The target is a gp53-like domain-containing protein from Enterobacteriaceae.

Target sequence: MSFFSSNMSTNGYSKLPGGLIIQWGWFAVDTTNGVVSNKYVNLPIAMPTALLSVIAMFSTQDPSVRYVGFNTALTSRSQVNFTYVTPTTNSIFFIVMGC

Starting nanobody, numbered sequentially rather than by an antibody scheme: QVQLQESGGGSVQAGGSLRLSCVASGSGYRFTEMDWYRQAPGKQRELVAGIYRDGHARYGDFVKGRFTISRDNAKNTVYLQMDSLKPEDTAVYYCAADVLRGGVILFGYWGHGTQVTVSS

Folding the sequences together gives this model.
Amino acid sequence: MSFFSSNMSTNGYSKLPGGLIIQWGWFAVDTTNGVVSNKYVNLPIAMPTALLSVIAMFSTQDPSVRYVGFNTALTSRSQVNFTYVTPTTNSIFFIVMGC
Amino acid sequence: QVQLQESGGGSVQAGGSLRLSCVASGSGYRFTEMDWYRQAPGKQRELVAGIYRDGHARYGDFVKGRFTISRDNAKNTVYLQMDSLKPEDTAVYYCAADVLRGGVILFGYWGHGTQVTVSS
């Protein structure tokens, strides 16, 4: 059995047996100055059929004032709208699952 | 059931314009992004443009400002205004939509496509 495509880079994906696809990556964000901000982030590839789950967190030593979510109404199989608050420039890391 | 119905395709000479429409229907469904894709014979399907409910739009690199996507949320309709058409824009244009169902689960749907032919 061969896997038809994967990209094992820092923003990458892997297609698994049975059609499950796992994708991962990160993106930089600037300070939000106490206001919720958002960013449209492209997935490494579009999910062929469905986006099933989105998980993300900040890379931080102090999570007490850093929050990340996503806006389902502004999310698609190829692009996630992450929402966040951060007092400084930082990075958000994500994993998504779909098929 | 989600159904997508394209219209507005046809033949036009180079430099001309066309406006495509796509109406989405489906009781109980919430549409997030609505898109236009195209596929020419022997080529892979490629994104032309996409638009979210808030009006945020994105375009394929080949568009270079020639096409404009827009959306009427009350009618669940997406439009593609195509100006300055070139023979290489000849393709079947497909409407696509992402649908929220069960919270964070998104499913994709496709229309049947509408032919656009640009003659030189």

All structures and effects here are computed, not measured, with each effect resting on how a structure prediction model rates the interface.

The first mutant combines T32M, L106K, F107M and Y109I. In the starting binder, T32 of CDR1 touches target A73 and hydrogen-bonds to the T75 backbone. In CDR3, L106 pairs its backbone with target L51 and packs against L51, T75 and S76, F107 rests on A50, and Y109 grazes R77. The result is a predicted loss, so the starting design remains the incumbent, the best so far. The model cannot place this mutant with confidence, and no single mutation can be blamed.

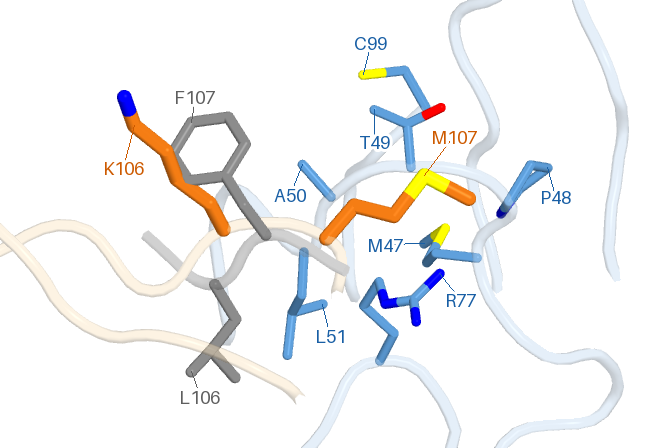
L106K and F107M overlaid on the earlier pose near target T49, A50, L51 and R77, with old side chains gray, new ones orange and target residues blue. Throughout, dashed lines are the polar contacts of just the one model drawn; the text goes by what most predictions agree on, which may be fewer bonds.

Next come D54R, H56N, F107Y and Y109F. In CDR2, D54 hydrogen-bonds to target Y40 and touches L74, while H56 lies against Y40. The two CDR3 aromatics meet target A50 and, faintly, R77. The modelled interface deteriorates and the mutant is dropped. Its pose is uncertain, though changing both of these partners of Y40 at once may be costly.

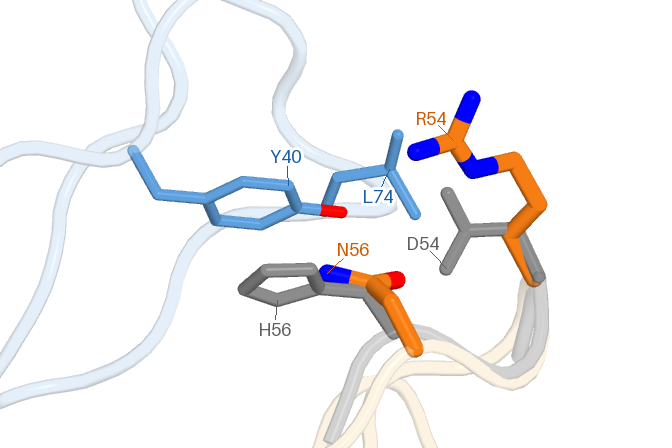
D54R and H56N overlaid on the earlier pose beside target Y40 and L74.

T32P alone changes the threonine that touches target A73 and bonds to the T75 backbone. It is predicted to weaken binding and is not kept. No reliable pose emerges, but proline has neither a hydroxyl nor a backbone NH to donate a hydrogen bond, and it may also distort CDR1.

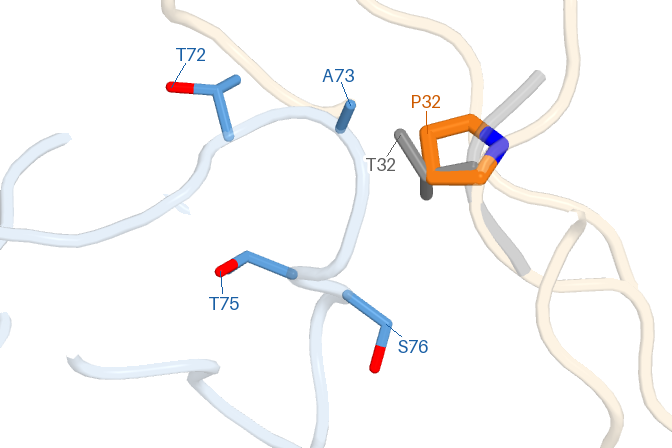
T32P beside target T72, A73, T75 and S76.

V104I and L106A both lie in CDR3, where V104 packs against target F70 and T72, and L106 against L51, T75 and S76. The pair brings a predicted gain and becomes the incumbent. I104 now touches target L52, while A106 keeps the backbone bond to L51 and contacts S76 and R77. Between them, binder I105 gains its own backbone bond to L51 and packs on L51 and S53. The smaller residue at 106 may let the loop settle along this target strand, although neither mutation is tested alone.

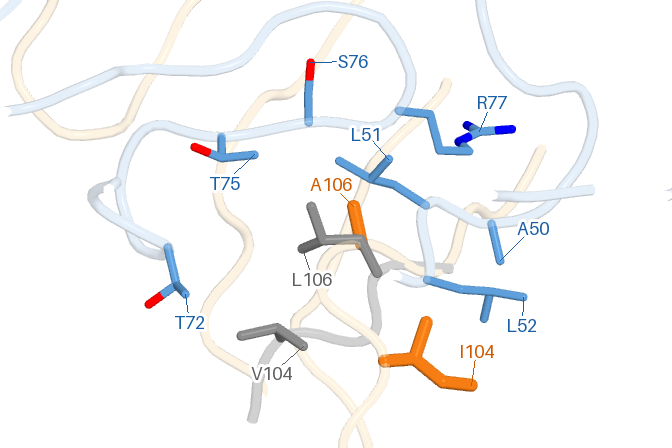
V104I and L106A among target A50, L51, L52, T72 and T75 to R77.

D54N swaps the aspartate bonded to target Y40 for its neutral amide. The modelled interface improves, and the mutation is carried forward. N54 only brushes target Y40 and L74. Binder Y52 gains a hydrogen bond to the L74 backbone but stops packing on S76, and binder I105 loses touch with T75. These mixed shifts do not clearly explain the gain.

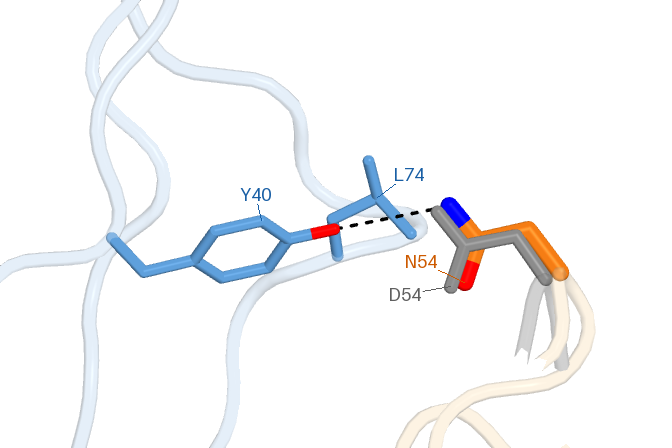
D54N next to target Y40 and L74.

R53P and L100S alter two peripheral binder residues: R53 has no consistent target contact, and L100 just reaches T72. Together they are predicted to strengthen binding, giving a new incumbent. P53 grazes target A73 and L74, and S100 still barely reaches T72. Binder I105 regains T75, while Y52 gives up its bond to L74. Proline might stiffen CDR2 in a useful shape, but the contacts offer little explanation.

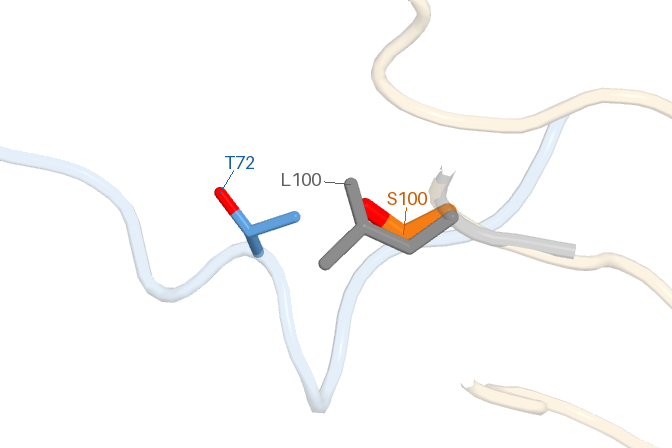
L100S near target T72.

T32V puts a methyl in place of the hydroxyl of the threonine that contacts target A73 and the T75 backbone. This is a predicted loss, and threonine stays. V32 packs against target L74 and makes no hydrogen bond. Since the two side chains are almost the same shape, the polar group probably matters here.

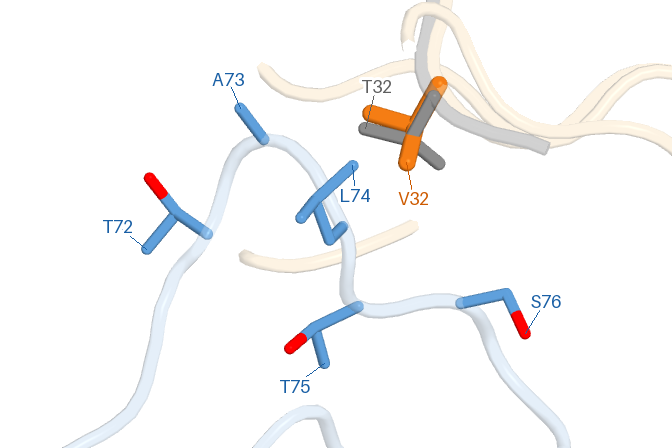
T32V beside the target loop from T72 to S76.

T32N offers the same target partners, A73 and the T75 backbone, a polar amide. The modelled interface deteriorates sharply, leaving the incumbent in place. With no trustworthy pose the cause is unclear, but polarity alone is evidently not enough in this background.

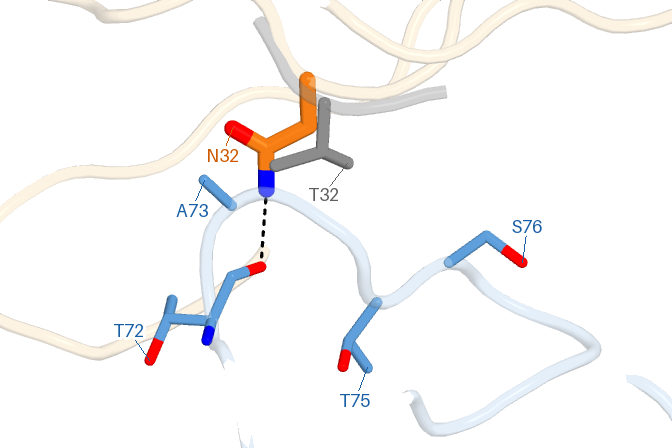
T32N with target T72, A73, T75 and S76.

T32V returns together with D98Y. Besides the threonine's link to target T75, this involves D98 of CDR3, which packs on target S76 and R77, bonds to the R77 backbone and forms a salt bridge with its side chain. A large predicted loss rules the mutant out, and its pose is unresolved. Because T32V alone costs less, the extra damage likely comes from replacing a well-paired negative charge with a bulky neutral ring.

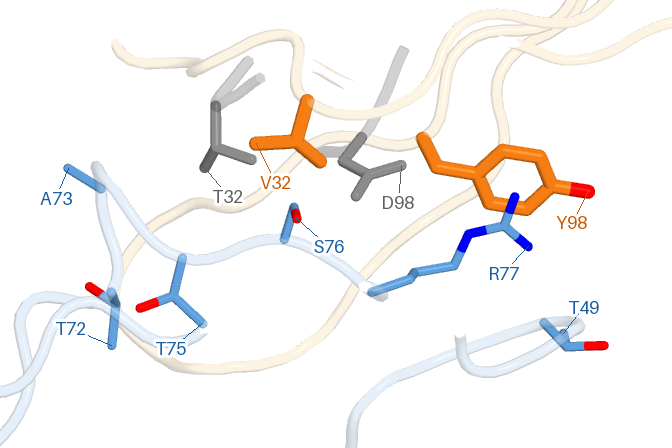
T32V and D98Y near target T49, T72, A73 and T75 to R77.

The next mutant joins T32V and F107P to two reversions, P53R and N54D. In the incumbent, T32 bonds to target T75, P53 skims A73 and L74, N54 now bonds to Y40 and packs on L74, and F107 rests on T49. The set is predicted to weaken binding greatly and is discarded. The model finds no convincing placement. Proline at 107 is one suspect, since it sits between two residues whose backbones pair with the target.

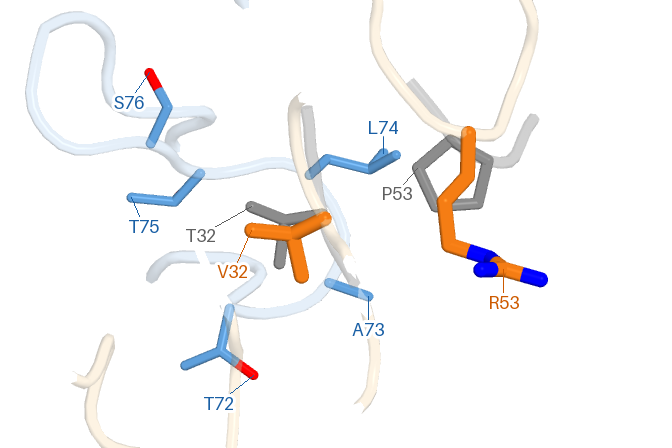
T32V and P53R beside target residues T72 to S76.

S100T and F107P change a serine that scarcely meets target T72 and the phenylalanine lying on T49. Again the predicted loss is large, and the incumbent stands. There is no dependable pose, but S100T is a modest change at the margin, so suspicion falls once more on proline, which could disrupt the strand-like backbone of CDR3.

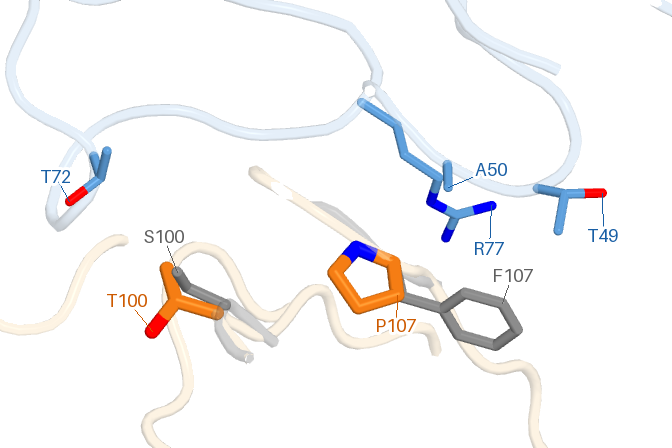
S100T and F107P near target T49, A50, T72 and R77.

R58K, I105L, G108D and Y109Q follow. Binder R58 hydrogen-bonds to target S78 and packs on Q79. I105 pairs with the L51 backbone and nestles among target L51, L52, S53, V54, F70 and T75, while G108 pairs with the T49 backbone and Y109 brushes R77. The modelled interface deteriorates badly, and none of the four is kept. The pose is uncertain and the causes cannot be separated, though even leucine might fit poorly in a site that surrounds isoleucine so closely.

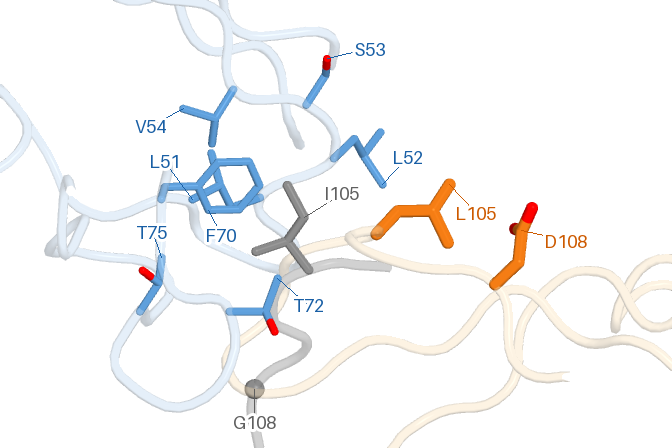
I105L and G108D with target L51 to V54, F70, T72 and T75 drawn.

N54H places a ring where asparagine bonds to target Y40 and packs on L74. The outcome is a predicted loss, so N54 remains. H54 keeps the Y40 bond but not the L74 packing, and binder Y52 trades its hydrogen bond to S76 for one to the L74 backbone. Binder R58 and W110 also pick up target N42 and R77, respectively. The larger ring may nudge CDR2 out of its best fit, which the added contacts do not make up for.

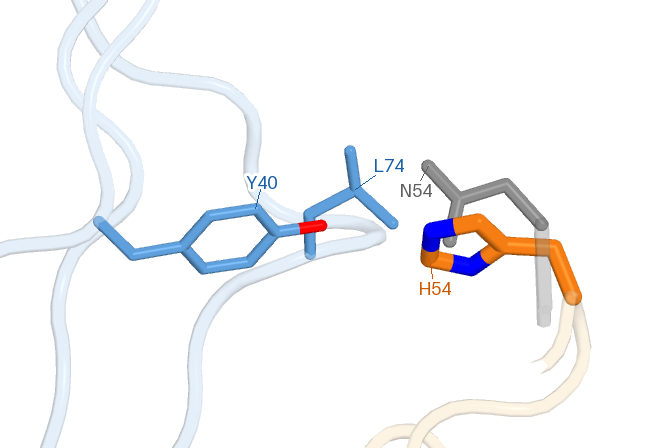
N54H beside target Y40 and L74.

R30G, T32I, R58L and G108I make up the next mutant. R30 grazes target T72, while T32, R58 and G108 hydrogen-bond to T75, S78 and T49, respectively. A large predicted loss follows, and the incumbent holds. G30 has no steady contact, I32 packs on target L74 and T75 without a hydrogen bond, and L58 hardly reaches Q79. I108 keeps its backbone bond and touches T49 and R77, while binder A106 loses R77. Giving up two hydrogen bonds to the target loop for nonpolar side chains is a plausible cause.

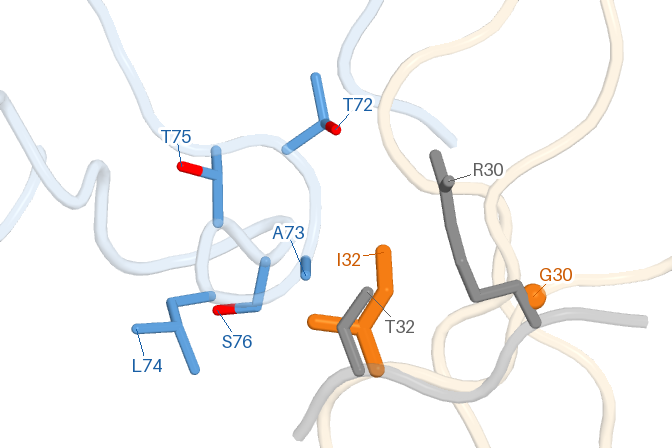
R30G and T32I near target residues T72 to S76.

Y29F, T32N, N54D and F107E span all three CDRs. Y29 has no regular partner, T32 meets target A73 and T75, N54 meets Y40 and L74, and F107 lies on T49. This combination is predicted to strengthen binding and takes over as the incumbent. N32 bonds to the backbones of both target T72 and T75 and still touches A73. D54 retains the Y40 and L74 contacts, E107 packs on A50, and F29 stays off the target. Binder R30, Y52 and P53 gain packing on A73, S76 and L74, respectively, while I104 loses L52. The double bond to the target loop from N32 looks helpful, yet T32N alone was a large predicted loss, so any benefit seems to depend on the accompanying mutations.

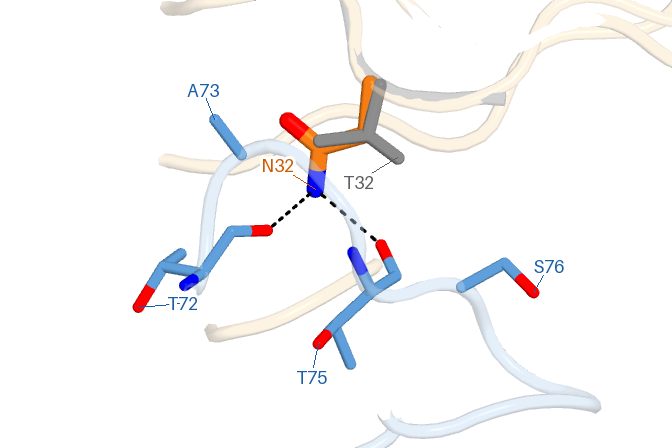
T32N among target T72, A73, T75 and S76.

N32I and R58N replace the asparagine bonded to target T72 and T75 and the arginine that reaches S78 and Q79. The modelled interface deteriorates severely, and the pair is rejected. No pose is reliable, but isoleucine's side chain cannot hydrogen-bond, and asparagine at 58 may be too short to reach S78.

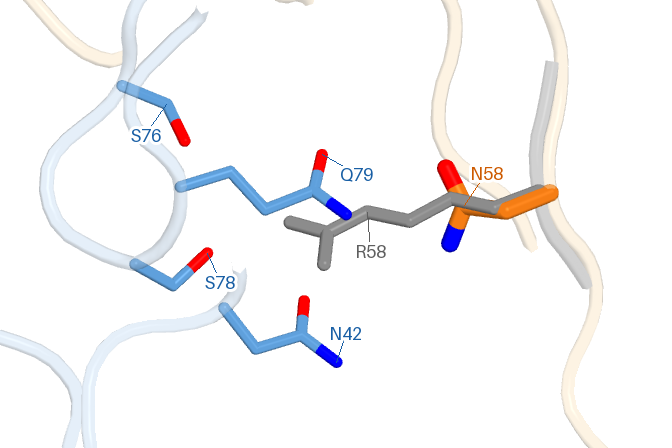
R58N overlaid on the earlier pose near target N42, S76, S78 and Q79.

In the mutant with R30H, I105K, E107Y and G108A, the outgoing residues contact target A73, the patch around L51 and F70, A50, and the T49 backbone, respectively. The predicted loss is large, so the incumbent is unchanged. H30 loses steady contact, Y107 packs on target T49 and A50, and A108 keeps its backbone bond while touching R77. K105 still pairs with L51 and packs on L51 and F70, but lets go of L52, S53, V54 and T75. Putting a charge into this largely hydrophobic site is the likeliest problem.

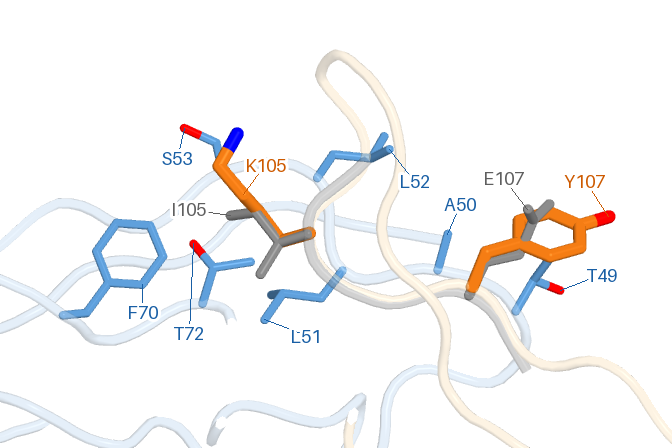
I105K and E107Y with target T49 to S53, F70 and T72.

A106F enlarges the alanine that pairs with the target L51 backbone and sits against S76 and R77. This single mutation is predicted to weaken binding substantially, and alanine is retained. F106 keeps the backbone bond but packs on target L51, T72 and T75 instead. Binder I105 loses both its bond to L51 and its packing there, and P53 loses L74. Bulk at 106 appears to displace I105, which fits the absence of those L51 contacts when 106 was leucine.

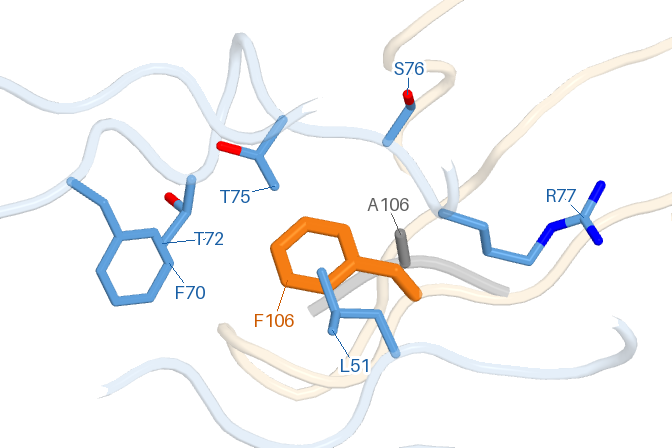
A106F among target L51, F70, T72 and T75 to R77.

N32V, Y52F, G102R and A106S are tested together. N32 bonds to target T72 and T75. Y52 packs on Y40 and L74 to S76 and hydrogen-bonds to S76 and Q79, G102 has no lasting contact, and A106 lies against S76 and R77. The modelled interface deteriorates, and the mutant is set aside. V32 and F52 still pack against the target but make no hydrogen bonds, and R102 finds no partner. S106 adds a bond to the R77 backbone and binder E33 adds one to S78, while R58 stops packing on Q79. The bonds lost at 32 and 52 probably outweigh these additions.

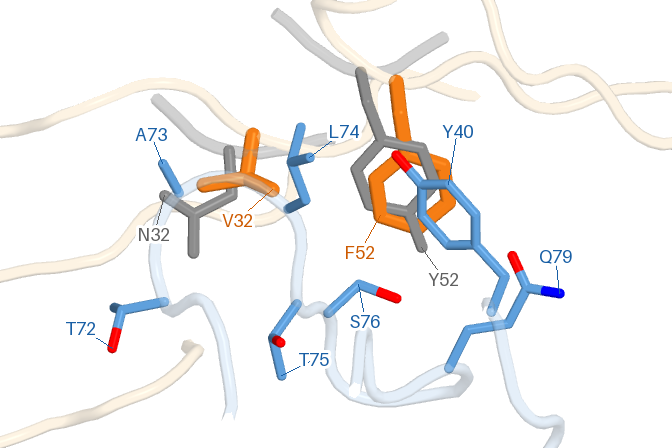
N32V and Y52F near target Y40, T72 to S76 and Q79.

The best design overall is the incumbent established by Y29F, T32N, N54D and F107E. It also carries R53P, L100S, V104I and L106A, with position 54 back at its original aspartate. Its interface is confidently modelled and represents a large predicted gain over the start.

Final nanobody: QVQLQESGGGSVQAGGSLRLSCVASGSGFRFNEMDWYRQAPGKQRELVAGIYPDGHARYGDFVKGRFTISRDNAKNTVYLQMDSLKPEDTAVYYCAADVSRGGIIAEGYWGHGTQVTVSS

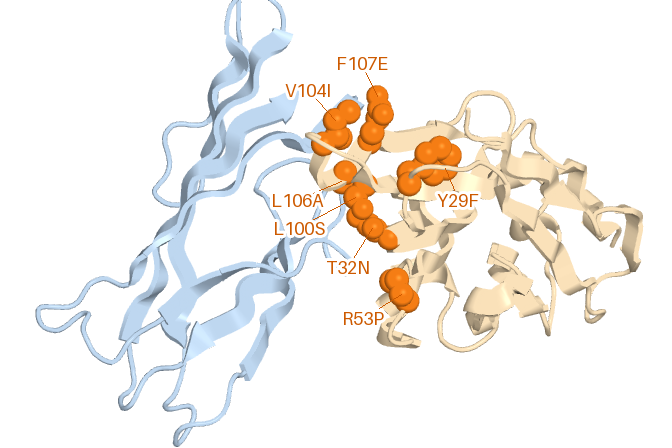
The final complex, with the target pale blue, the binder pale orange and side chains that differ from the start shown as orange spheres.

The predictions favor a binder that grips two features of this target. One is the strand from T49 to V54, where the backbones of binder I105 and A106 pair with L51, and that of G108 with T49. Here they favor isoleucine at 105, filling the patch that includes target F70, and a small side chain at 106. They argue against bulk at 106 and, less directly, against a charge at 105 or proline at 107.

The other is the target loop from T72 to S78, with neighboring Y40 and Q79, where the models prefer polar partners. Binder position 32 does best with a hydrogen-bond donor for the loop backbone, either threonine or, in a suitable background, asparagine. Every mutant with a nonpolar residue there is a predicted loss. The favored design also keeps E33 bonded to target S76, Y52 to S76 and Q79, R58 to S78, and D98 in a salt bridge with R77, although none of these is changed in isolation. Beside target Y40, it keeps H56, and position 54 suits a compact aspartate or asparagine better than histidine. Across this loop, the predictions discourage trading hydrogen bonds for nonpolar packing.